# Interface mutations in a minibinder against bacterial dihydrofolate reductase

The target was a bacterial dihydrofolate reductase: MSEIILIAAIAQTNGVIGDRGKLPWSIPEDLKRFRQLTLNHTVIMGRKTWEFDLQKRPLNQRTNVIVSSQSLTSNLPNVEFVRSLSEAFDRSDEKLFVMGGASIYRQALEFVDRMELTIVEGDYNGDVYFLEWRDRLDEFQLVRSEQRNGYRFETYCR

Starting binder: SEEEEEFREEIDKLVEAVTKLFDRLEDKGGEINEEELKEAKRELKELKRRYRELKKKSEKFGNAEDEMYFKQLEKVLERIEELIDEFEEELQ

Folding the sequences together gives this model.
Amino acid sequence: MSEIILIAAIAQTNGVIGDRGKLPWSIPEDLKRFRQLTLNHTVIMGRKTWEFDLQKRPLNQRTNVIVSSQSLTSNLPNVEFVRSLSEAFDRSDEKLFVMGGASIYRQALEFVDRMELTIVEGDYNGDVYFLEWRDRLDEFQLVRSEQRNGYRFETYCR
Amino acid sequence: SEEEEEFREEIDKLVEAVTKLFDRLEDKGGEINEEELKEAKRELKELKRRYRELKKKSEKFGNAEDEMYFKQLEKVLERIEELIDEFEEELQ
């Protein structure tokens, strides 16, 4: 069975994960961490993340799985389109990283084995939120916390 | 490619160096002395040079992930410069 991992950077105070198609913070170490965790694995994302955040350019050395209700196809070898998150999880890969956006995060929560979170401290304005991970915390154990200056990395497992 | 792999490693090293300088300045706060400030200015100048060189190289390899790195590195470098300016004013 594949390990389903939610990976996200989230503002601690209000759950902001985005503002008008970009991150409200600048944390290069988090981009490095994201790459190191996901390299050579499968990343699962929604159509809006694919089209607007990645501008239809796949993450190299990852299998990019895009969830869309539309019938989309790609001739790129590391890009696959599926019609639902259930279809995305019907794979034999060792690890499946759910990388957003908000709708995809919300749908994935009940299936997630591990959360790799960057908790960004301070107040941020944004128009995309994901707070629902907090509603599930009693189902998980915090197994690692790494404090940085203005943010921390937290790993939750069940 | 080998050239692209070296490029990726150089980006990772730049991220580490930028993060370390920022953390050091935040840790010092108002306790930074003139020698430490001069060193930070030299380091910032070198990091900006490395940033520009890598950004230019990225035109050859460019992808969405690289663009995210460069946008975020630029913002942190600007923040480092602001901190140095603030400390310099405090030292007069």
């Amino acid at each position: 069975m594949s390990e389903i991992i939610l990976i996200a950077a989230i503002a601690q105070t209000n759950g902001v994960i985005g503002d008008r198609g970009k991150l409200p913070w600048s944390i290069p170490e988090d981009l490095k961490r994201f790459r190191q965790l996901t390299l050579n694995h499968t990343v699962i994302m929604g159509r809006k993340t694919w089209e607007f955040d990645l501008q239809k350019r796949p993450l190299n050395q990852r299998t990019n799985v895009i969830v869309s209700s539309q019938s989309l196809t790609s001739n790129l070898p590391n890009v696959e389109f599926v019609r639902s998150l259930s279809e995305a999880f019907d794979r034999s890969d060792e690890k499946l990283f759910v990388m957003g956006g908000a709708s995809i995060y919300r749908q994935a929560l009940e299936f997630v084995d591990r959360m790799e979170l960057t908790i960004v401290e301070g107040d941020y304005n944004g128009d995309v939120y994901f707070l629902e991970w907090r509603d599930r915390l009693d189902e998980f154990q915090l197994v690692r916390s790494e404090q940085r200056n203005g943010y921390r990395f937290e790993t939750y497992c069940r | 490619s080998e050239e692209e792999e070296e490029f990726r490693e150089e980006i990772d090293k730049l991220v580490e160096a930028v993060t370390k300088l920022f953390d050091r300045l935040e840790d010092k706060g108002g306790e930074i002395n003139e020698e430490e400030l001069k060193e930070a200015k030299r380091e910032l100048k070198e990091l900006k040079r490395r940033y520009r060189e890598l950004k230019k190289k990225s035109e050859k390899f460019g992808n969405a992930e690289d663009e995210m790195y460069f946008k975020q590195l630029e913002k942190v470098l600007e923040r480092i410069e602001e901190l140095i300016d603030e400390f310099e004013e405090e030292l007069q």

All structures and outcomes below were computed by a structure prediction model, and binding was never measured.

## Helix 1 and its neighbours on helix 3

Trial 1 changed the binder from E to K at position 16 and from V to I at position 76. E16, in helix 1, had grazed target K32, and V76, in helix 3, had rested on target S26 and P28. The modelled interface deteriorated sharply, and the starting design remained the running best. I76 kept the same partners, while K16 had no stable contact. A positive charge near target K32 may have been unfavourable, but the two mutations were not separated.

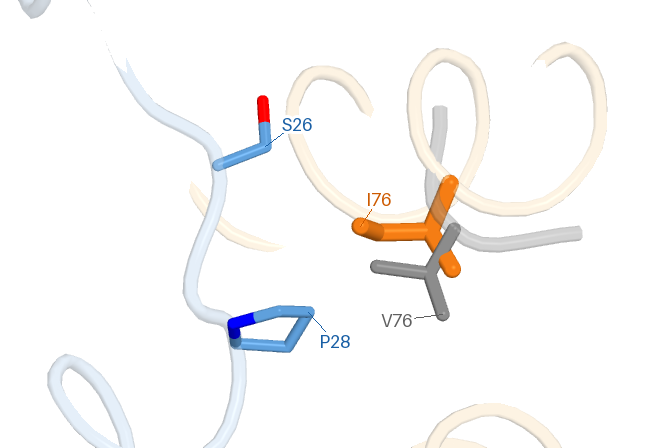
V to I at binder position 76, with the old side chain in gray, the new one in orange and target S26 and P28 in blue. Only one of the repeated predictions is pictured each time, with dashes for its possible hydrogen bonds; the discussion ignores those that don't recur across predictions.

Trial 2 combined R to Q at position 8 with E to K at position 26. R8 had brushed target R35, and E26 had lain against target N149. The modelled interface improved, and both mutations were carried forward. Q8 settled against R35, K26 added a hydrogen bond to the N149 backbone, and binder D27 also hydrogen-bonded to N149. Relief of repulsion between two arginines, the new hydrogen bonds, or both could account for the gain.

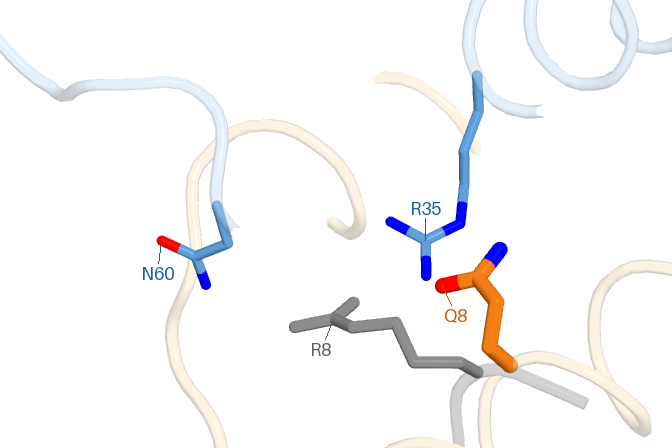
R to Q at binder position 8, beside target R35 and N60.

Trial 3 introduced V to I at position 15 and E to Q at position 65. V15 had touched target P28 and E29, while E65 had contacted target L59 and formed salt bridges with target R35 and R62. By the model, this design was less likely to bind, and it was dropped. I15 additionally reached target K32, but Q65 retained only L59. The lost charge pairing was a plausible cause, although the larger residue at position 15 may have contributed.

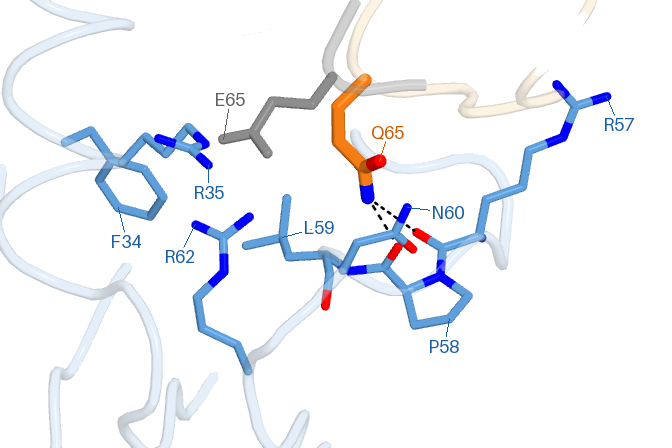
E to Q at binder position 65, with target residues including R35, L59 and R62.

## Helix 3 along the target loop around S26

Trial 4 made one mutation, Q to H at position 72. Q72 had contacted target S26, P28 and L31 and hydrogen-bonded to the backbone of target I27. The modelled interface was essentially unchanged, so the running best kept glutamine. H72 reproduced these contacts, probably because a ring nitrogen can stand in for the glutamine amide in hydrogen bonding.

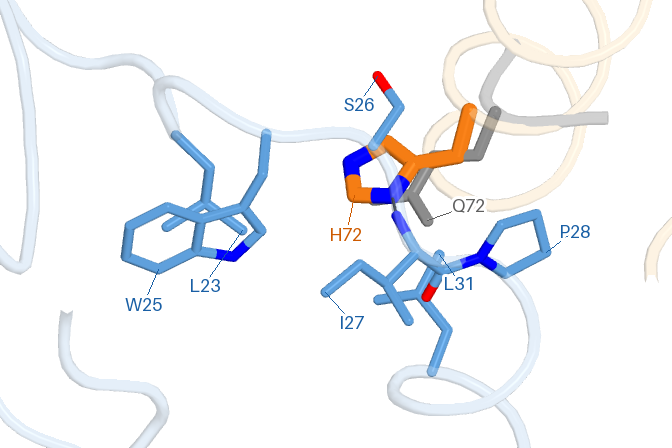
Q to H at binder position 72, with target residues including S26, I27, P28 and L31.

Trial 5 paired K to R at position 71 with K to P at position 75. K71 had made no lasting contact, and K75 had only skimmed target S26. Predicted binding stayed about level, and neither mutation was kept. R71 remained unengaged, P75 leaned on S26, and binder Q72 gained a hydrogen bond to the backbone of target W25. Proline's usual cost to a helix may have offset these additions.

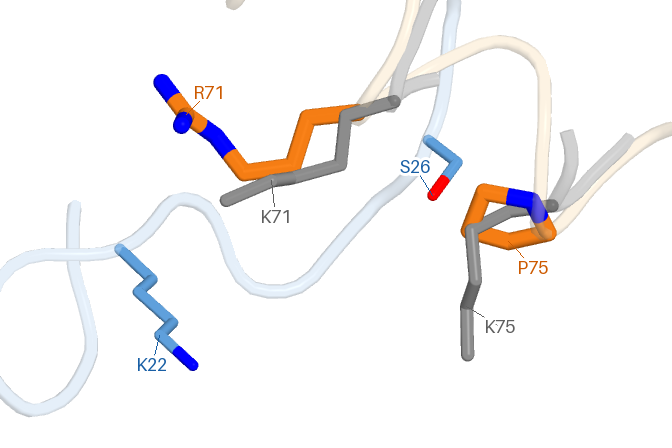
K to P at binder position 75 and K to R at position 71, with target K22 and S26.

## Helix 1 opposite target E29 and K32

Trial 6 changed D to Y at position 12 and V to E at position 15. D12 had lain against target K32, and V15 against target P28 and E29. The design was much less likely to bind, by the model, and was discarded. Y12 hydrogen-bonded to target R35. E15 formed a salt bridge with K32 and a hydrogen bond to the E29 backbone, but also sat close to the negative charge of E29. That repulsion, with the cost of partly burying a carboxylate, may have outweighed the new bonds.

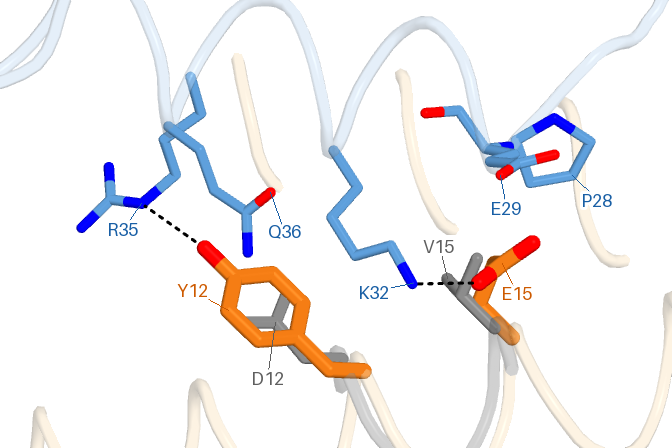
V to E at binder position 15 and D to Y at position 12, with target P28, E29, K32, R35 and Q36.

In trial 7, V to R at position 15 alone replaced the valine that touched target P28 and E29. A large deterioration of the modelled interface followed, and valine stayed. R15 kept both contacts but brought its positive charge near target K32, and binder Y69 lost a hydrogen bond to the backbone of target L31. With acidic E29 and basic K32 both nearby, this site appeared to suit neither charge.

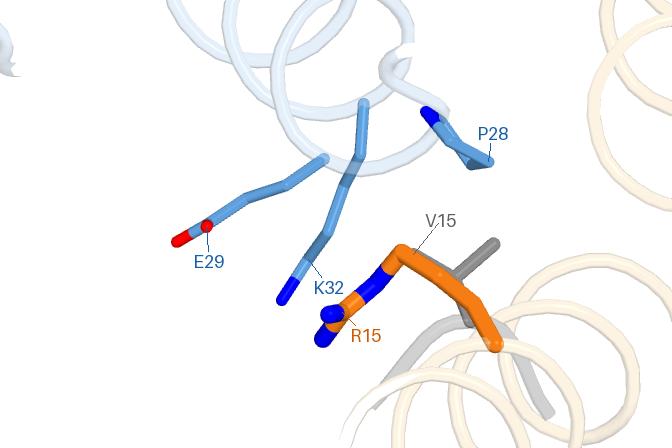
V to R at binder position 15, facing target P28, E29 and K32.

## Helix 3 near target R35, R57 and R62

Trial 8 combined E to Q at position 65 with L to I at position 73. E65 had paired with target R35 and R62, and L73 had rested on target P28. The modelled interface deteriorated markedly, leaving the running best in place. Q65 had a hydrogen bond to R62 instead of the salt bridges, I73 still touched P28, and binder K26 and D27 lost their hydrogen bonds to target N149. Neutralizing E65 was again a likely factor, and the branching of isoleucine near the backbone may have added strain.

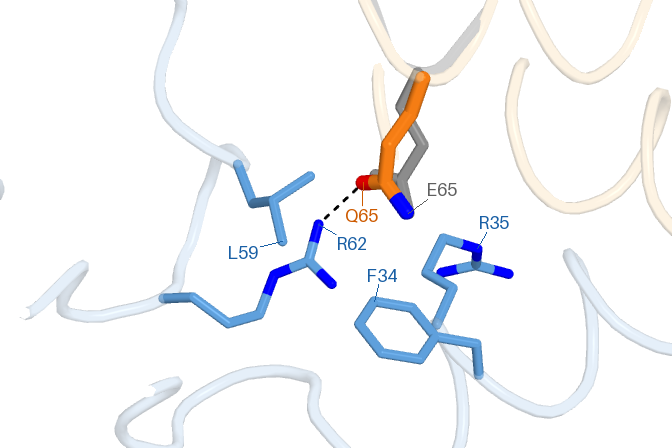
E to Q at binder position 65, with target F34, R35, L59 and R62.

Trial 9 made Q to I at position 8 and E to K at position 65. Both old residues had contacted target R35, and E65 had also engaged target L59 and R62. Binding became far less likely, by the model, and the pair was rejected. The binder could not be placed reliably, so no new contacts could be assigned. A lysine facing two arginines would be expected to repel them, although a contribution from I8 could not be excluded.

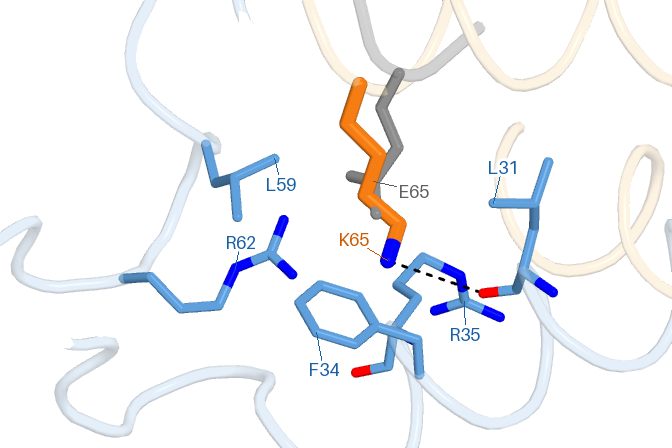
E to K at binder position 65, with target residues including R35, L59 and R62.

Trial 10 changed A to I at position 64, where alanine had touched target R57. This improved the modelled interface, and the design became the running best. I64 reached target L54 as well as R57, and the backbone of binder G62 gained a hydrogen bond to R57. The larger nonpolar side chain probably filled space beside the leucine that alanine had left open.

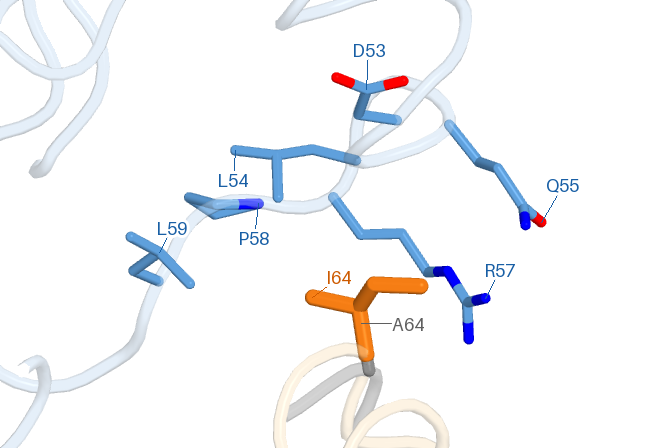
A to I at binder position 64, with target residues including L54 and R57.

## Helix 3 over target P28 and L31

Trial 11 tested Y to A at position 69. Y69 had lain across target L31 and K32 and hydrogen-bonded to the backbone of each. The model found the design about as likely to bind as before, and tyrosine was retained. A69 made only glancing contact with L31, and binder E65 lost its salt bridge to target R35. These losses did not explain the neutral result, which suggested that tyrosine brought little net benefit.

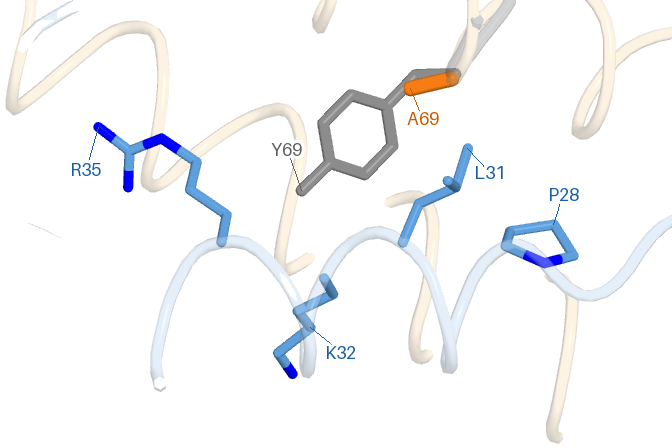
Y to A at binder position 69, with target P28, L31, K32 and R35.

Trial 12 altered a contact with target P28 through L to Y at position 73. The modelled interface deteriorated, so leucine was kept. Y73 still touched only P28. Binder Q8 and V15 gained contacts, while binder Y69 lost its hydrogen bond to the backbone of target K32. The rigid, bulky ring may have fitted the proline less well and shifted the binder.

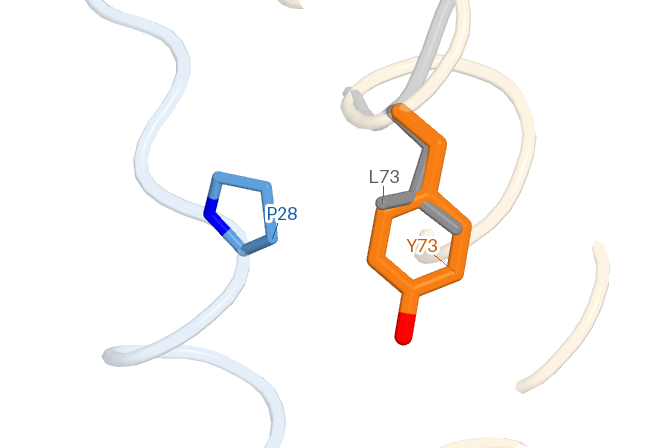
L to Y at binder position 73, next to target P28.

Trial 13 introduced Y to W at position 69 and V to W at position 76. Y69 had engaged target L31 and K32, and V76 target S26 and P28. The design was far less likely to bind, by the model, and was set aside. W69 touched target L31 and R35 without tyrosine's backbone hydrogen bonds. W76 spread to target I27 and Y151 and hydrogen-bonded to the S26 backbone, but binder K26 and D27 lost hold of target N149. One or both large rings may have displaced that end of helix 1.

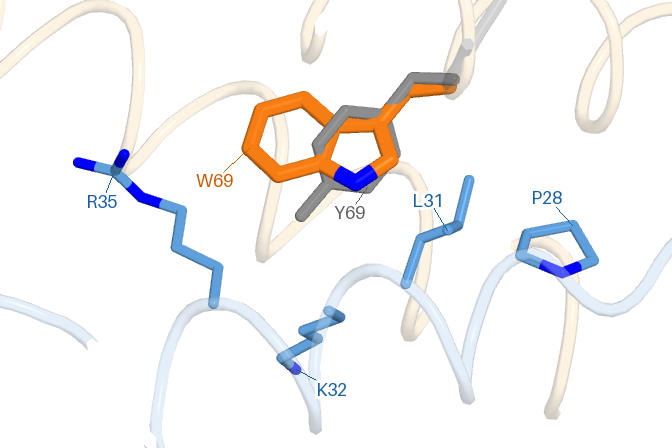
Y to W at binder position 69, with target P28, L31, K32 and R35.

Trial 14 combined M to I at position 68 with Y to M at position 69. Both old residues had contacted target L31, and Y69 also target K32. The modelled interface improved, and both mutations entered the running best. I68 stayed on L31, while M69 covered target P28, L31 and K32. Binder Q8 gained a hydrogen bond to target R35 as binder E65 lost its salt bridge there, and binder V15 gained contact with target E29 and K32. Flexible methionine may have followed this largely nonpolar surface better, although neither mutation was tested alone.

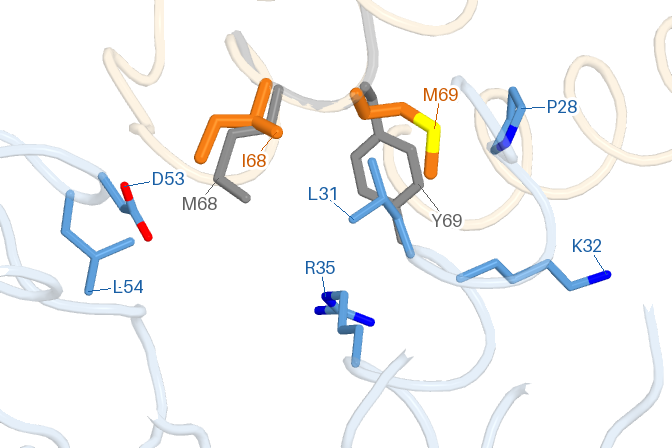
Y to M at binder position 69 and M to I at position 68, with target residues including P28, L31, K32 and L54.

## The polar edges and nonpolar centre

Trial 15 made D to Y at position 12 and D to S at position 23. D12 had contacted target K32, and D23 had just reached target N149. The modelled interface was no better or worse, and both aspartates stayed. S23 hydrogen-bonded to N149, and Y12 added contact with target Q36 and a hydrogen bond to target R35, while binder Q8 lost its own bond to R35. The new polar contacts may simply have replaced others, including those with water. The tolerance of Y12 here pointed to E15 as the main liability in trial 6.

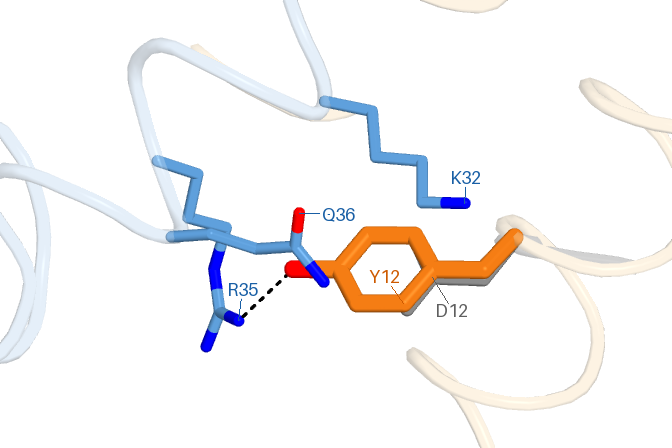
D to Y at binder position 12, with target K32, R35 and Q36.

Trial 16 changed I to M at position 68 and L to M at position 73, which had touched target L31 and P28, respectively. Predicted binding was about the same, and the running best stood. M68 lightly brushed target L31 and L54, and M73 kept the P28 contact. Flexible nonpolar side chains seemed acceptable at both sites, hinting that I68 was not essential to the gain in trial 14.

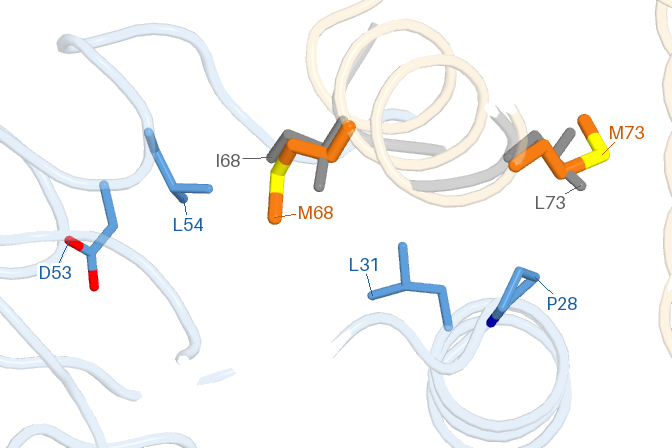
I to M at binder position 68 and L to M at position 73, with target P28, L31, D53 and L54.

## The whole interface

The best design came from trial 14 and carried R to Q at position 8, E to K at position 26, A to I at position 64, M to I at position 68 and Y to M at position 69. Its interface was predicted with confidence, and by the model it was far more likely to bind than the starting design.

Final binder: SEEEEEFQEEIDKLVEAVTKLFDRLKDKGGEINEEELKEAKRELKELKRRYRELKKKSEKFGNIEDEIMFKQLEKVLERIEELIDEFEEELQ

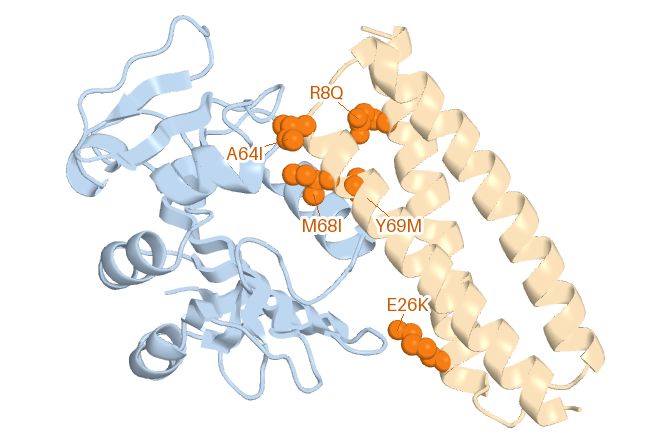
The final complex, with the target in pale blue, the binder in pale orange and the side chains that differ from the start as orange spheres.

The predictions favoured a centre of moderately sized nonpolar side chains: binder V15, I68, M69, L73 and V76 around target P28 and L31, with binder I64 reaching target L54. Glutamine or histidine at binder position 72 supplied a hydrogen bond to the backbone of target I27. Acidic binder E65 and E67 met target R62 and R57. At the edges, the favoured design placed neutral Q8 beside target R35, and hydrogen-bonding K26 and D27 beside target N149.

The predictions disfavoured either charge at binder position 15 and tyrosine at position 73. Every design that removed the negative charge at position 65 or enlarged V76 also fared worse, although each carried a second mutation. Overall, the model preferred close fit and compatible charges, and extra contacts alone did not reliably improve predicted binding.